# Designing a minibinder around a loop phenylalanine

A phenylalanine on a target loop was the most distinctive residue of this site, touched by all three helices of the starting minibinder. The target was a TfoX N-terminal domain-containing protein from Robiginitalea.

Target sequence: MPYSKELEDRLNRMLESRHPEASKHLTVKYMFGGLAYLYKGKMSVGVVGHSLMARVPANAMEQALLRRGARPMDFTGRVMKEFVFVDPEGFRDDSEMEQWIEWGLEHARQKSAPPKRIAGK

Starting binder, 63 residues: DENEDDLLEEMIAFAIGFMIQNGDAERLLREAEENIEEFPDELSPREAYELRKEIRELIERFR

Structure prediction before any mutation:
Amino acid sequence: MPYSKELEDRLNRMLESRHPEASKHLTVKYMFGGLAYLYKGKMSVGVVGHSLMARVPANAMEQALLRRGARPMDFTGRVMKEFVFVDPEGFRDDSEMEQWIEWGLEHARQKSAPPKRIAGK
Amino acid sequence: DENEDDLLEEMIAFAIGFMIQNGDAERLLREAEENIEEFPDELSPREAYELRKEIRELIERFR
């Protein structure tokens, strides 16, 4: 397996303990040797090798990219918007990993929400 | 519809993640075909075509 089983186990533990409601709606899919955690069908976080791949809301991207170990999803100029690739030093503490999970779940919830409704504004 | 588009985008992102970690064009091609063949219900023929096209472009960028 090209992904870290230890990272998978740690991620599952945090999701189950800190996000039990979200965990009821998560599906894990294997893609290109990694793990995609889909909240109601939308990507939230994933495991690629020993690194995390996280969705991040657009308004949090600048803040996210300033964090230790974070970098844009960029391969030779091919860039995926609102994805952040996070090396192990960026989630050494559980509080750091929790922030990536929260951003990922927030992004997935935004993508799952109905279009914004114009109600008299 | 929404899940269909998200699945293709997610697979492209993971292909990019694979290349960032490995830089292995032959392995990337095998992973792409294995994903398409192993999960026929997850990608439409159009999405499989688009995925193959994206993989070829990643490989050309890798050189």

That target residue was Phe32. The binder's first helix also lay across the target's Met31, Met43 and Met53, while its third reached the target loop carrying Phe75, Thr76 and Arg78.

Each candidate was made by editing the incumbent, the best binder design so far, and was compared with it. Structures and outcomes were both computed, so prediction rather than an assay decided each comparison.

## 1. Phe14→Ile/Glu54→Met

The binder's Phe14, in helix 1, sat in a hydrophobic target pocket that included Met31, Phe32, Met43, Val48 and Met53. Its Glu54, in helix 3, formed a salt bridge with target Arg78. The candidate ranked far lower, and the starting design stayed. No reliable complex was predicted. Isoleucine may have underfilled the pocket, but removing the charge could also have contributed.

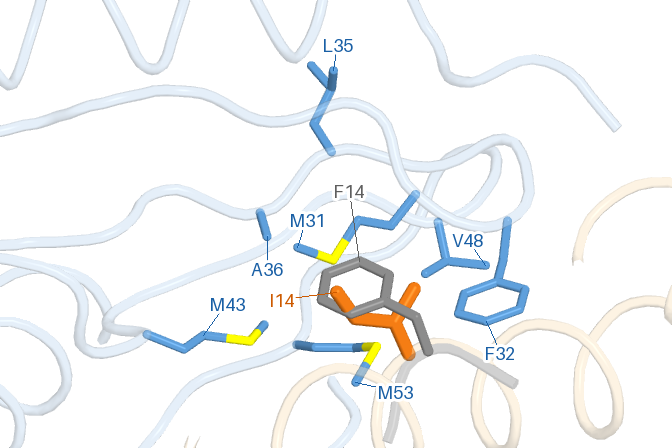
Phe14→Ile, with the old side chain gray, the new one orange, and target residues including Met31, Phe32 and Met53 blue. Each close-up shows one of several predicted models, with close polar atoms joined by dashes; some don't hold up in repeat predictions, and the text doesn't count them.

## 2. Phe39→Tyr/Leu58→Ile

Phe39, in a binder loop, only grazed target Tyr30, and Leu58, in helix 3, rested against target Arg78. This pair was computed to be favorable and became the incumbent. Tyr39 lay against target Lys29 and hydrogen-bonded to the Tyr30 backbone, while Ile58 met target Thr76. The added hydroxyl plausibly anchored the loop, though neither edit was tested alone.

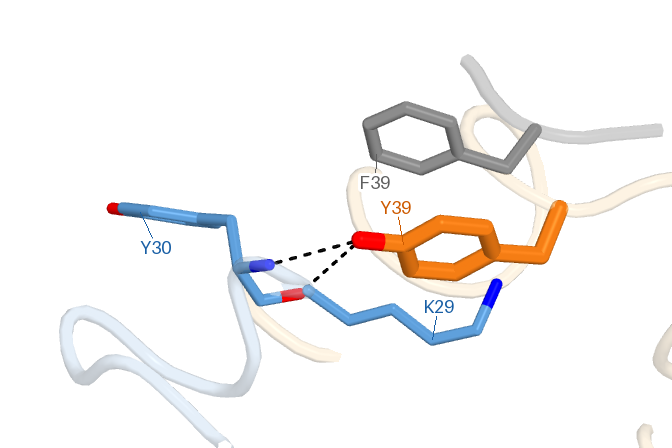
Phe39→Tyr beside target Lys29 and Tyr30.

## 3. Ala15→Tyr/Tyr39→Leu

The binder's small Ala15, in helix 1, touched target Phe32, and its Tyr39 held the new backbone hydrogen bond. The result was a far poorer predicted binder and was dropped. Leu39 lost that bond. Tyr15 still met Phe32, but binder Phe14, Phe18 and Glu31 no longer did, suggesting that the added bulk disturbed the fit around the target's ring.

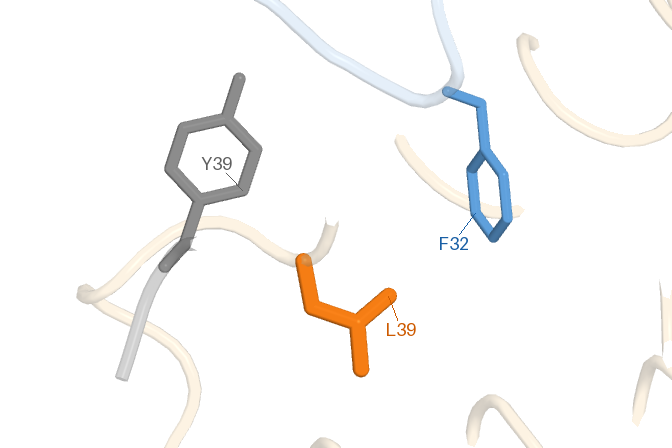
Tyr39→Leu near target Phe32, with the old binder laid onto the new pose.

## 4. Glu9→Gln/Phe14→Lys

Glu9, in binder helix 1, paired with target Arg55 and touched Phe83, while binder Phe14 filled the hydrophobic pocket. These edits were computed to be strongly unfavorable and were discarded. The binder could not be placed with confidence. Burying a lysine's charge among methionines was a likely cost, possibly compounded by neutralizing Glu9.

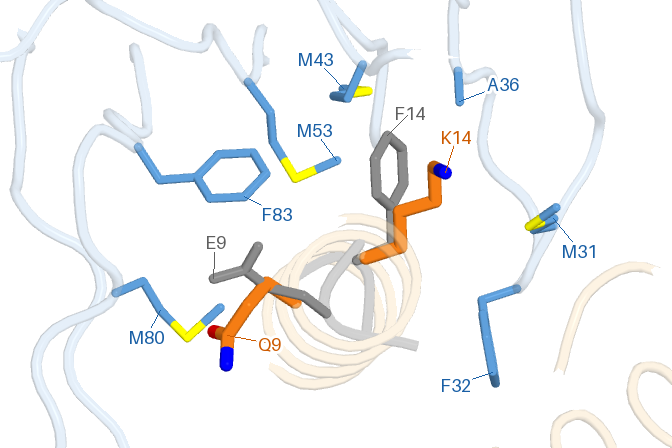
Phe14→Lys and Glu9→Gln with target residues including Met31, Met43, Met53 and Phe83.

## 5. Ala13→Thr/Phe14→His

Binder Ala13 lay against target Met53 and Phe83, next to the pocket occupied by binder Phe14. The candidate ranked far below the incumbent, which stayed. Its predicted arrangement was too uncertain to give contacts. Histidine is aromatic but smaller and more polar than phenylalanine, and threonine adds a branch and a hydroxyl, so either may have suited this greasy surface poorly.

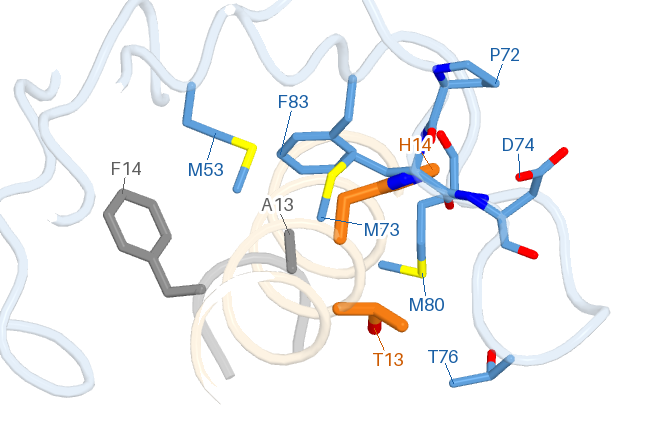
Phe14→His and Ala13→Thr laid onto the earlier design's pose, with target residues including Met53, Met73 and Phe83.

## 6. Asp6→Glu/Glu10→Ile

Early in helix 1, binder Asp6 formed salt bridges with target Lys42 and Lys111. Binder Glu10 touched target Met31 and Met43 and hydrogen-bonded to the latter's backbone. The edits gave a better predicted binder and were carried forward.

Ile10 contacted both methionines plus target Leu38. Glu6 now supplied the backbone hydrogen bond and kept the Lys111 bridge, which binder Glu9 joined. The pair may have divided the work, with a hydrocarbon facing the methionines and a longer acid taking over the polar contact.

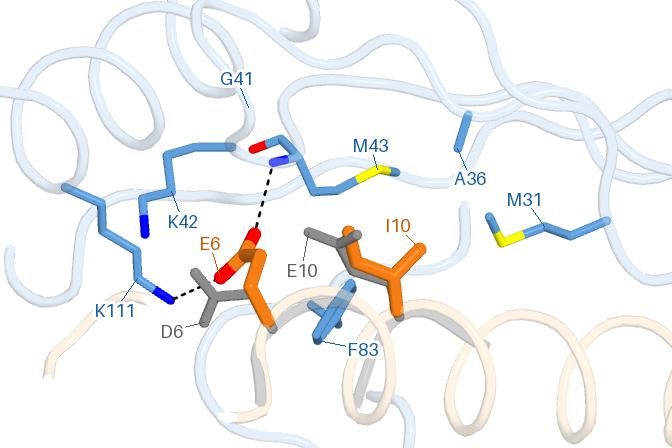
Glu10→Ile and Asp6→Glu with target residues including Met31, Lys42, Met43 and Lys111.

## 7. Glu6→Met/Glu31→Asp

Binder Glu6 engaged target Lys42, Met43 and Lys111, and Glu31, in binder helix 2, touched target Phe32. The candidate ranked about level with the incumbent and was not adopted. Asp31 still reached Phe32, but Met6 found no lasting partner. Glu6's polar contacts therefore seemed dispensable, unless the second edit offset their loss.

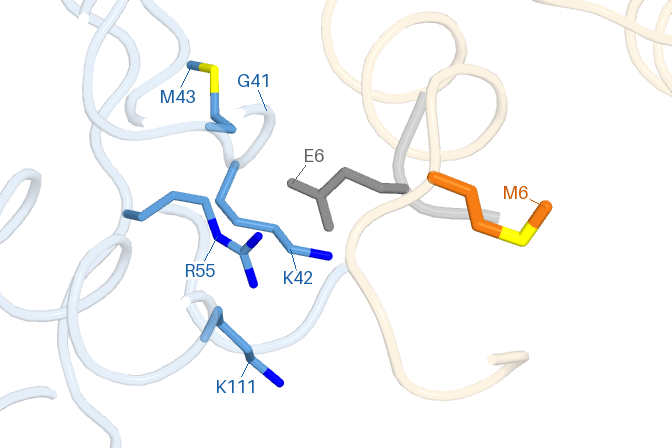
Glu6→Met with target residues including Lys42, Met43 and Lys111.

## 8. Ile10→Phe/Ile55→Phe

Binder Ile10 nestled among target Met31, Leu38 and Met43, while Ile55, in binder helix 3, met target Phe32. Enlarging both was computed to be strongly unfavorable, so the isoleucines stayed. Both rings kept the old contacts, and Phe10 added target Phe83. The contacts did not explain the decline, although crowding was one possibility.

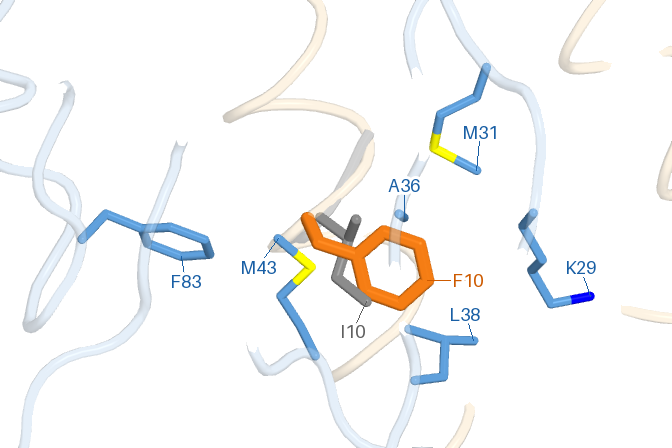
Ile10→Phe with target residues including Met31, Leu38, Met43 and Phe83.

## 9. Glu9→Asp/Gln21→Leu

Binder Glu9 bridged to target Arg55 and Lys111, and Gln21, farther along helix 1, touched target Phe85. Predicted binding was essentially unchanged, and the incumbent remained. The shorter Asp9 lost both bridges, but binder Glu6 picked up Arg55, and Leu21 added contact with target Val48. These gains and losses may have cancelled.

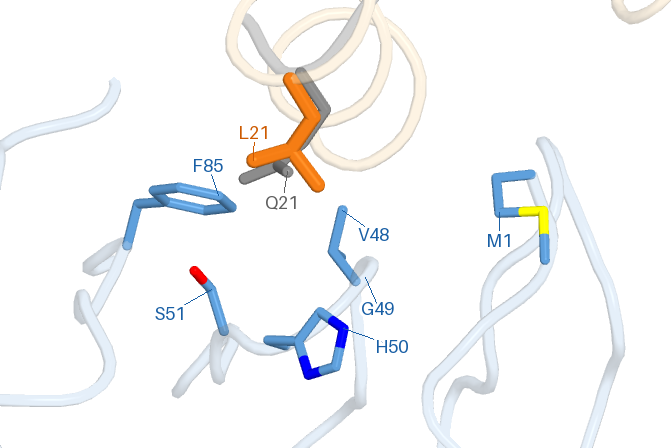
Gln21→Leu with target residues including Val48, Ser51 and Phe85.

## 10. Glu6→Asp/Ile58→Lys

Binder Glu6 reached the target's Met43 backbone and nearby lysines, whereas binder Ile58 had no consistent partner in this incumbent. The candidate was a much poorer predicted binder and was set aside. Asp6 lost its hold on the target, and Lys58 brought a positive charge near target Arg78. Since candidate 7 had tolerated losing the same position 6 contacts, repulsion seemed the likelier cause.

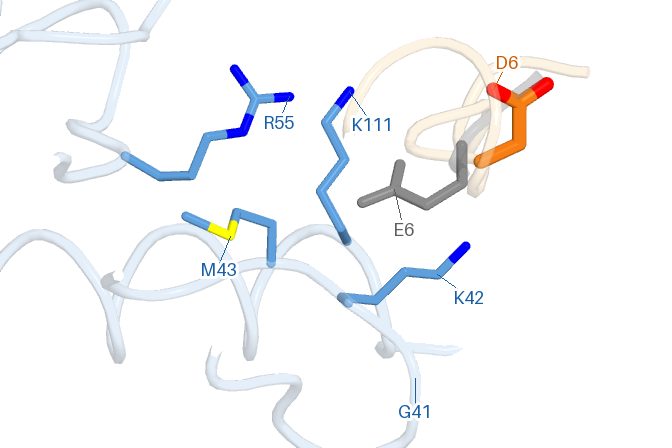
Glu6→Asp with target residues including Lys42, Met43 and Lys111.

## 11. Tyr39→His/Phe62→Leu

Binder Tyr39 engaged target Lys29 and Tyr30, and Phe62, near the end of helix 3, met target Phe75. This candidate ranked lower and was not kept. Leu62 still touched Phe75, but His39 only brushed Tyr30. Histidine probably lacked the reach for tyrosine's hydrogen bond, though losing the ring at position 62 may also have mattered.

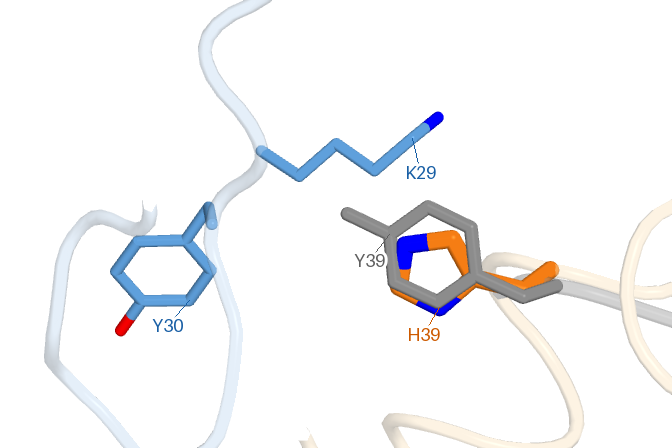
Tyr39→His beside target Lys29 and Tyr30.

## 12. Glu38→Gln/Arg61→Ala

Glu38, in binder helix 2, made no persistent contact with the target. Arg61, in helix 3, lay against target Thr76 and hydrogen-bonded to its backbone. The candidate ranked higher and became the incumbent.

Gln38 grazed target Tyr30, Ala61 touched Thr76 without the hydrogen bond, and binder Ile16 gained contact with Thr76. Removing a long, positive side chain near target Arg78 may have let that loop settle closer, but the two edits' effects could not be separated.

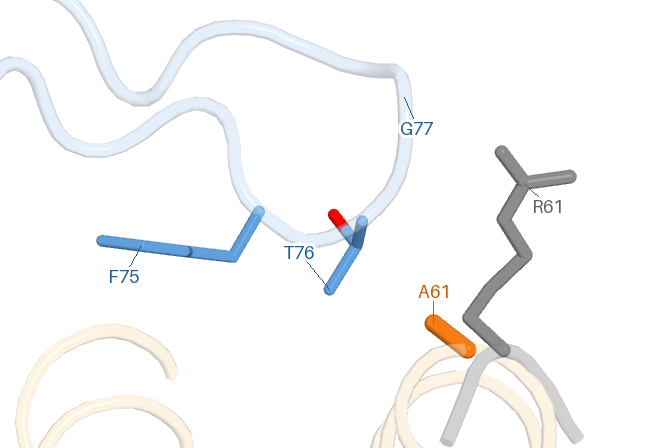
Arg61→Ala beside target Phe75, Thr76 and Gly77.

## 13. Asn3→Ala/Glu54→Leu

Asn3, at the start of binder helix 1, hydrogen-bonded to target Lys42, and binder Glu54 paired with target Arg78. Making both nonpolar was computed to be unfavorable, and neither edit was retained. Each new side chain only skimmed the former partner. The loss of these polar interactions was a plausible cause.

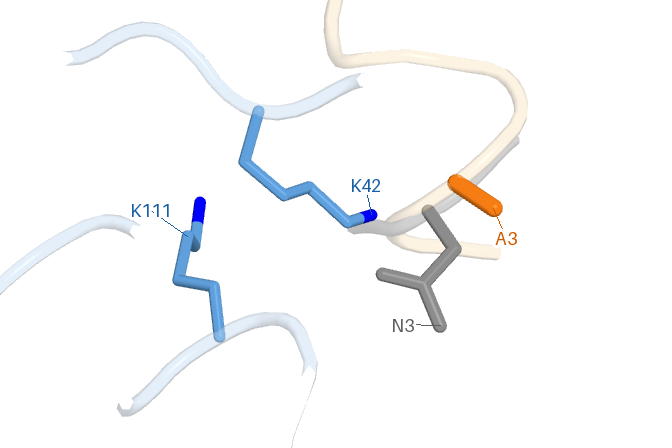
Asn3→Ala near target Lys42 and Lys111.

## 14. Ile16→Trp/Ile20→Arg

In binder helix 1, Ile16 touched target Met73, Phe75 and Thr76, and Ile20 touched target Phe75 and Phe85. A poorer predicted binder resulted, leaving the incumbent in place. Trp16 lost Thr76. Arg20 lost Phe75 and formed a salt bridge with target Asp87, but also approached the positive target Arg71. The bridge apparently did not repay the repulsion and lost packing.

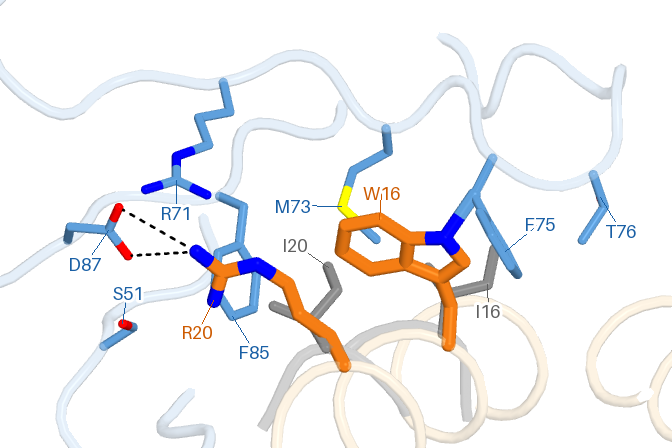
Ile16→Trp and Ile20→Arg with target residues including Arg71, Met73, Phe75, Phe85 and Asp87.

## 15. Ala15→Phe/Asn35→Ile

Binder Ala15 bordered target Phe32, and Asn35, in binder helix 2, touched target Met31 and Phe32. The candidate ranked far lower and was discarded. Both new residues kept those partners, but binder Leu28 lost Phe32, and binder Ile16 and Ile20 lost contacts elsewhere. As in candidate 3, a ring at position 15 may have distorted the fit, although it was never tested alone.

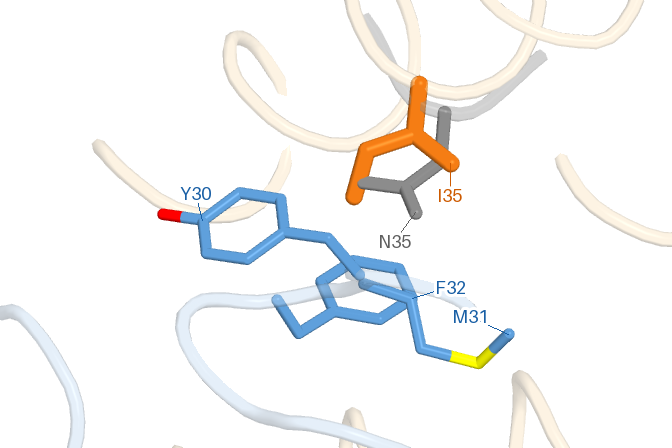
Asn35→Ile beside target Tyr30, Met31 and Phe32.

## 16. Glu6→Tyr/Phe14→Ile

Binder Glu6 contacted target Lys42, Met43 and Lys111, while binder Phe14 occupied the methionine-lined pocket. The pair was computed to be strongly unfavorable and was not kept. No dependable binding arrangement emerged. The resemblance to candidate 1 pointed toward the shared Phe14→Ile edit, without clearing Tyr6.

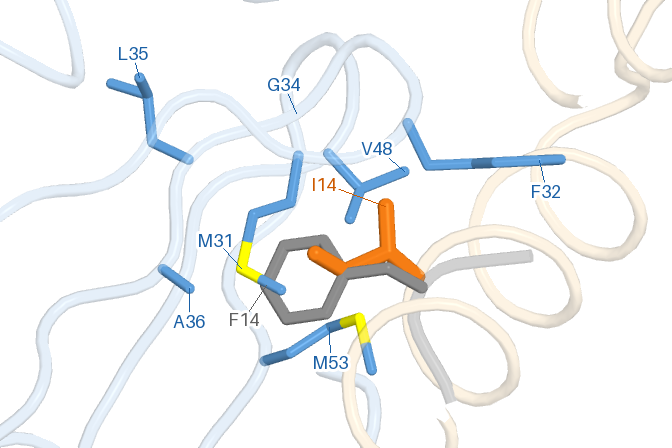
Phe14→Ile with target residues including Met31, Phe32, Val48 and Met53.

## The resulting design

Candidate 12 was the best overall and a far better predicted binder than the start. It carried Asp6→Glu/Glu10→Ile/Glu38→Gln/Phe39→Tyr/Leu58→Ile/Arg61→Ala, and its interface was modelled with confidence.

Final sequence: DENEDELLEIMIAFAIGFMIQNGDAERLLREAEENIEQYPDELSPREAYELRKEIREIIEAFR

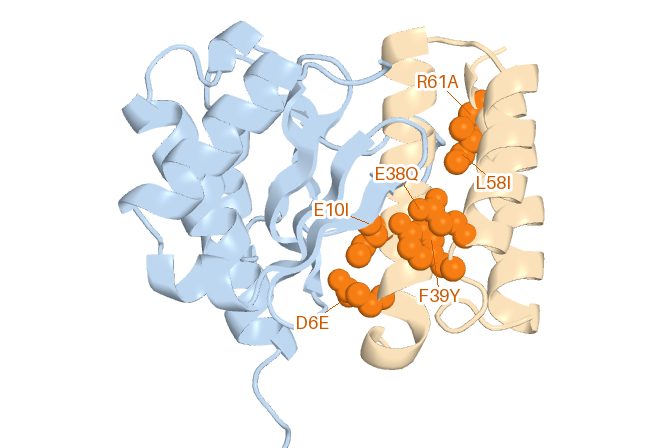
The final complex, with the target pale blue, the binder pale orange, and side chains that differ from the start as orange spheres.

## What this target wanted from a binder

The predictions favored a closely fitted hydrophobic center, though paired edits left each position's role an inference. Binder Phe14 filled the target pocket, and every candidate replacing it ranked far lower. Target Phe32 was best accommodated with a small Ala15 and an aliphatic Ile55 on the binder. Isoleucines at binder positions 10, 16 and 20 suited the neighboring nonpolar surface.

At the rim, the predictions favored binder Tyr39 reaching the target's Tyr30 backbone, binder Asn3 beside target Lys42, and binder Glu54 opposite target Arg78, with uncharged residues at binder positions 58 and 61. Positions 6, 9, 21 and 31 tolerated some change. The features to avoid were smaller or polar residues at binder position 14, added rings at 15 or at 10 and 55 together, and positive charges near target Arg71 or Arg78.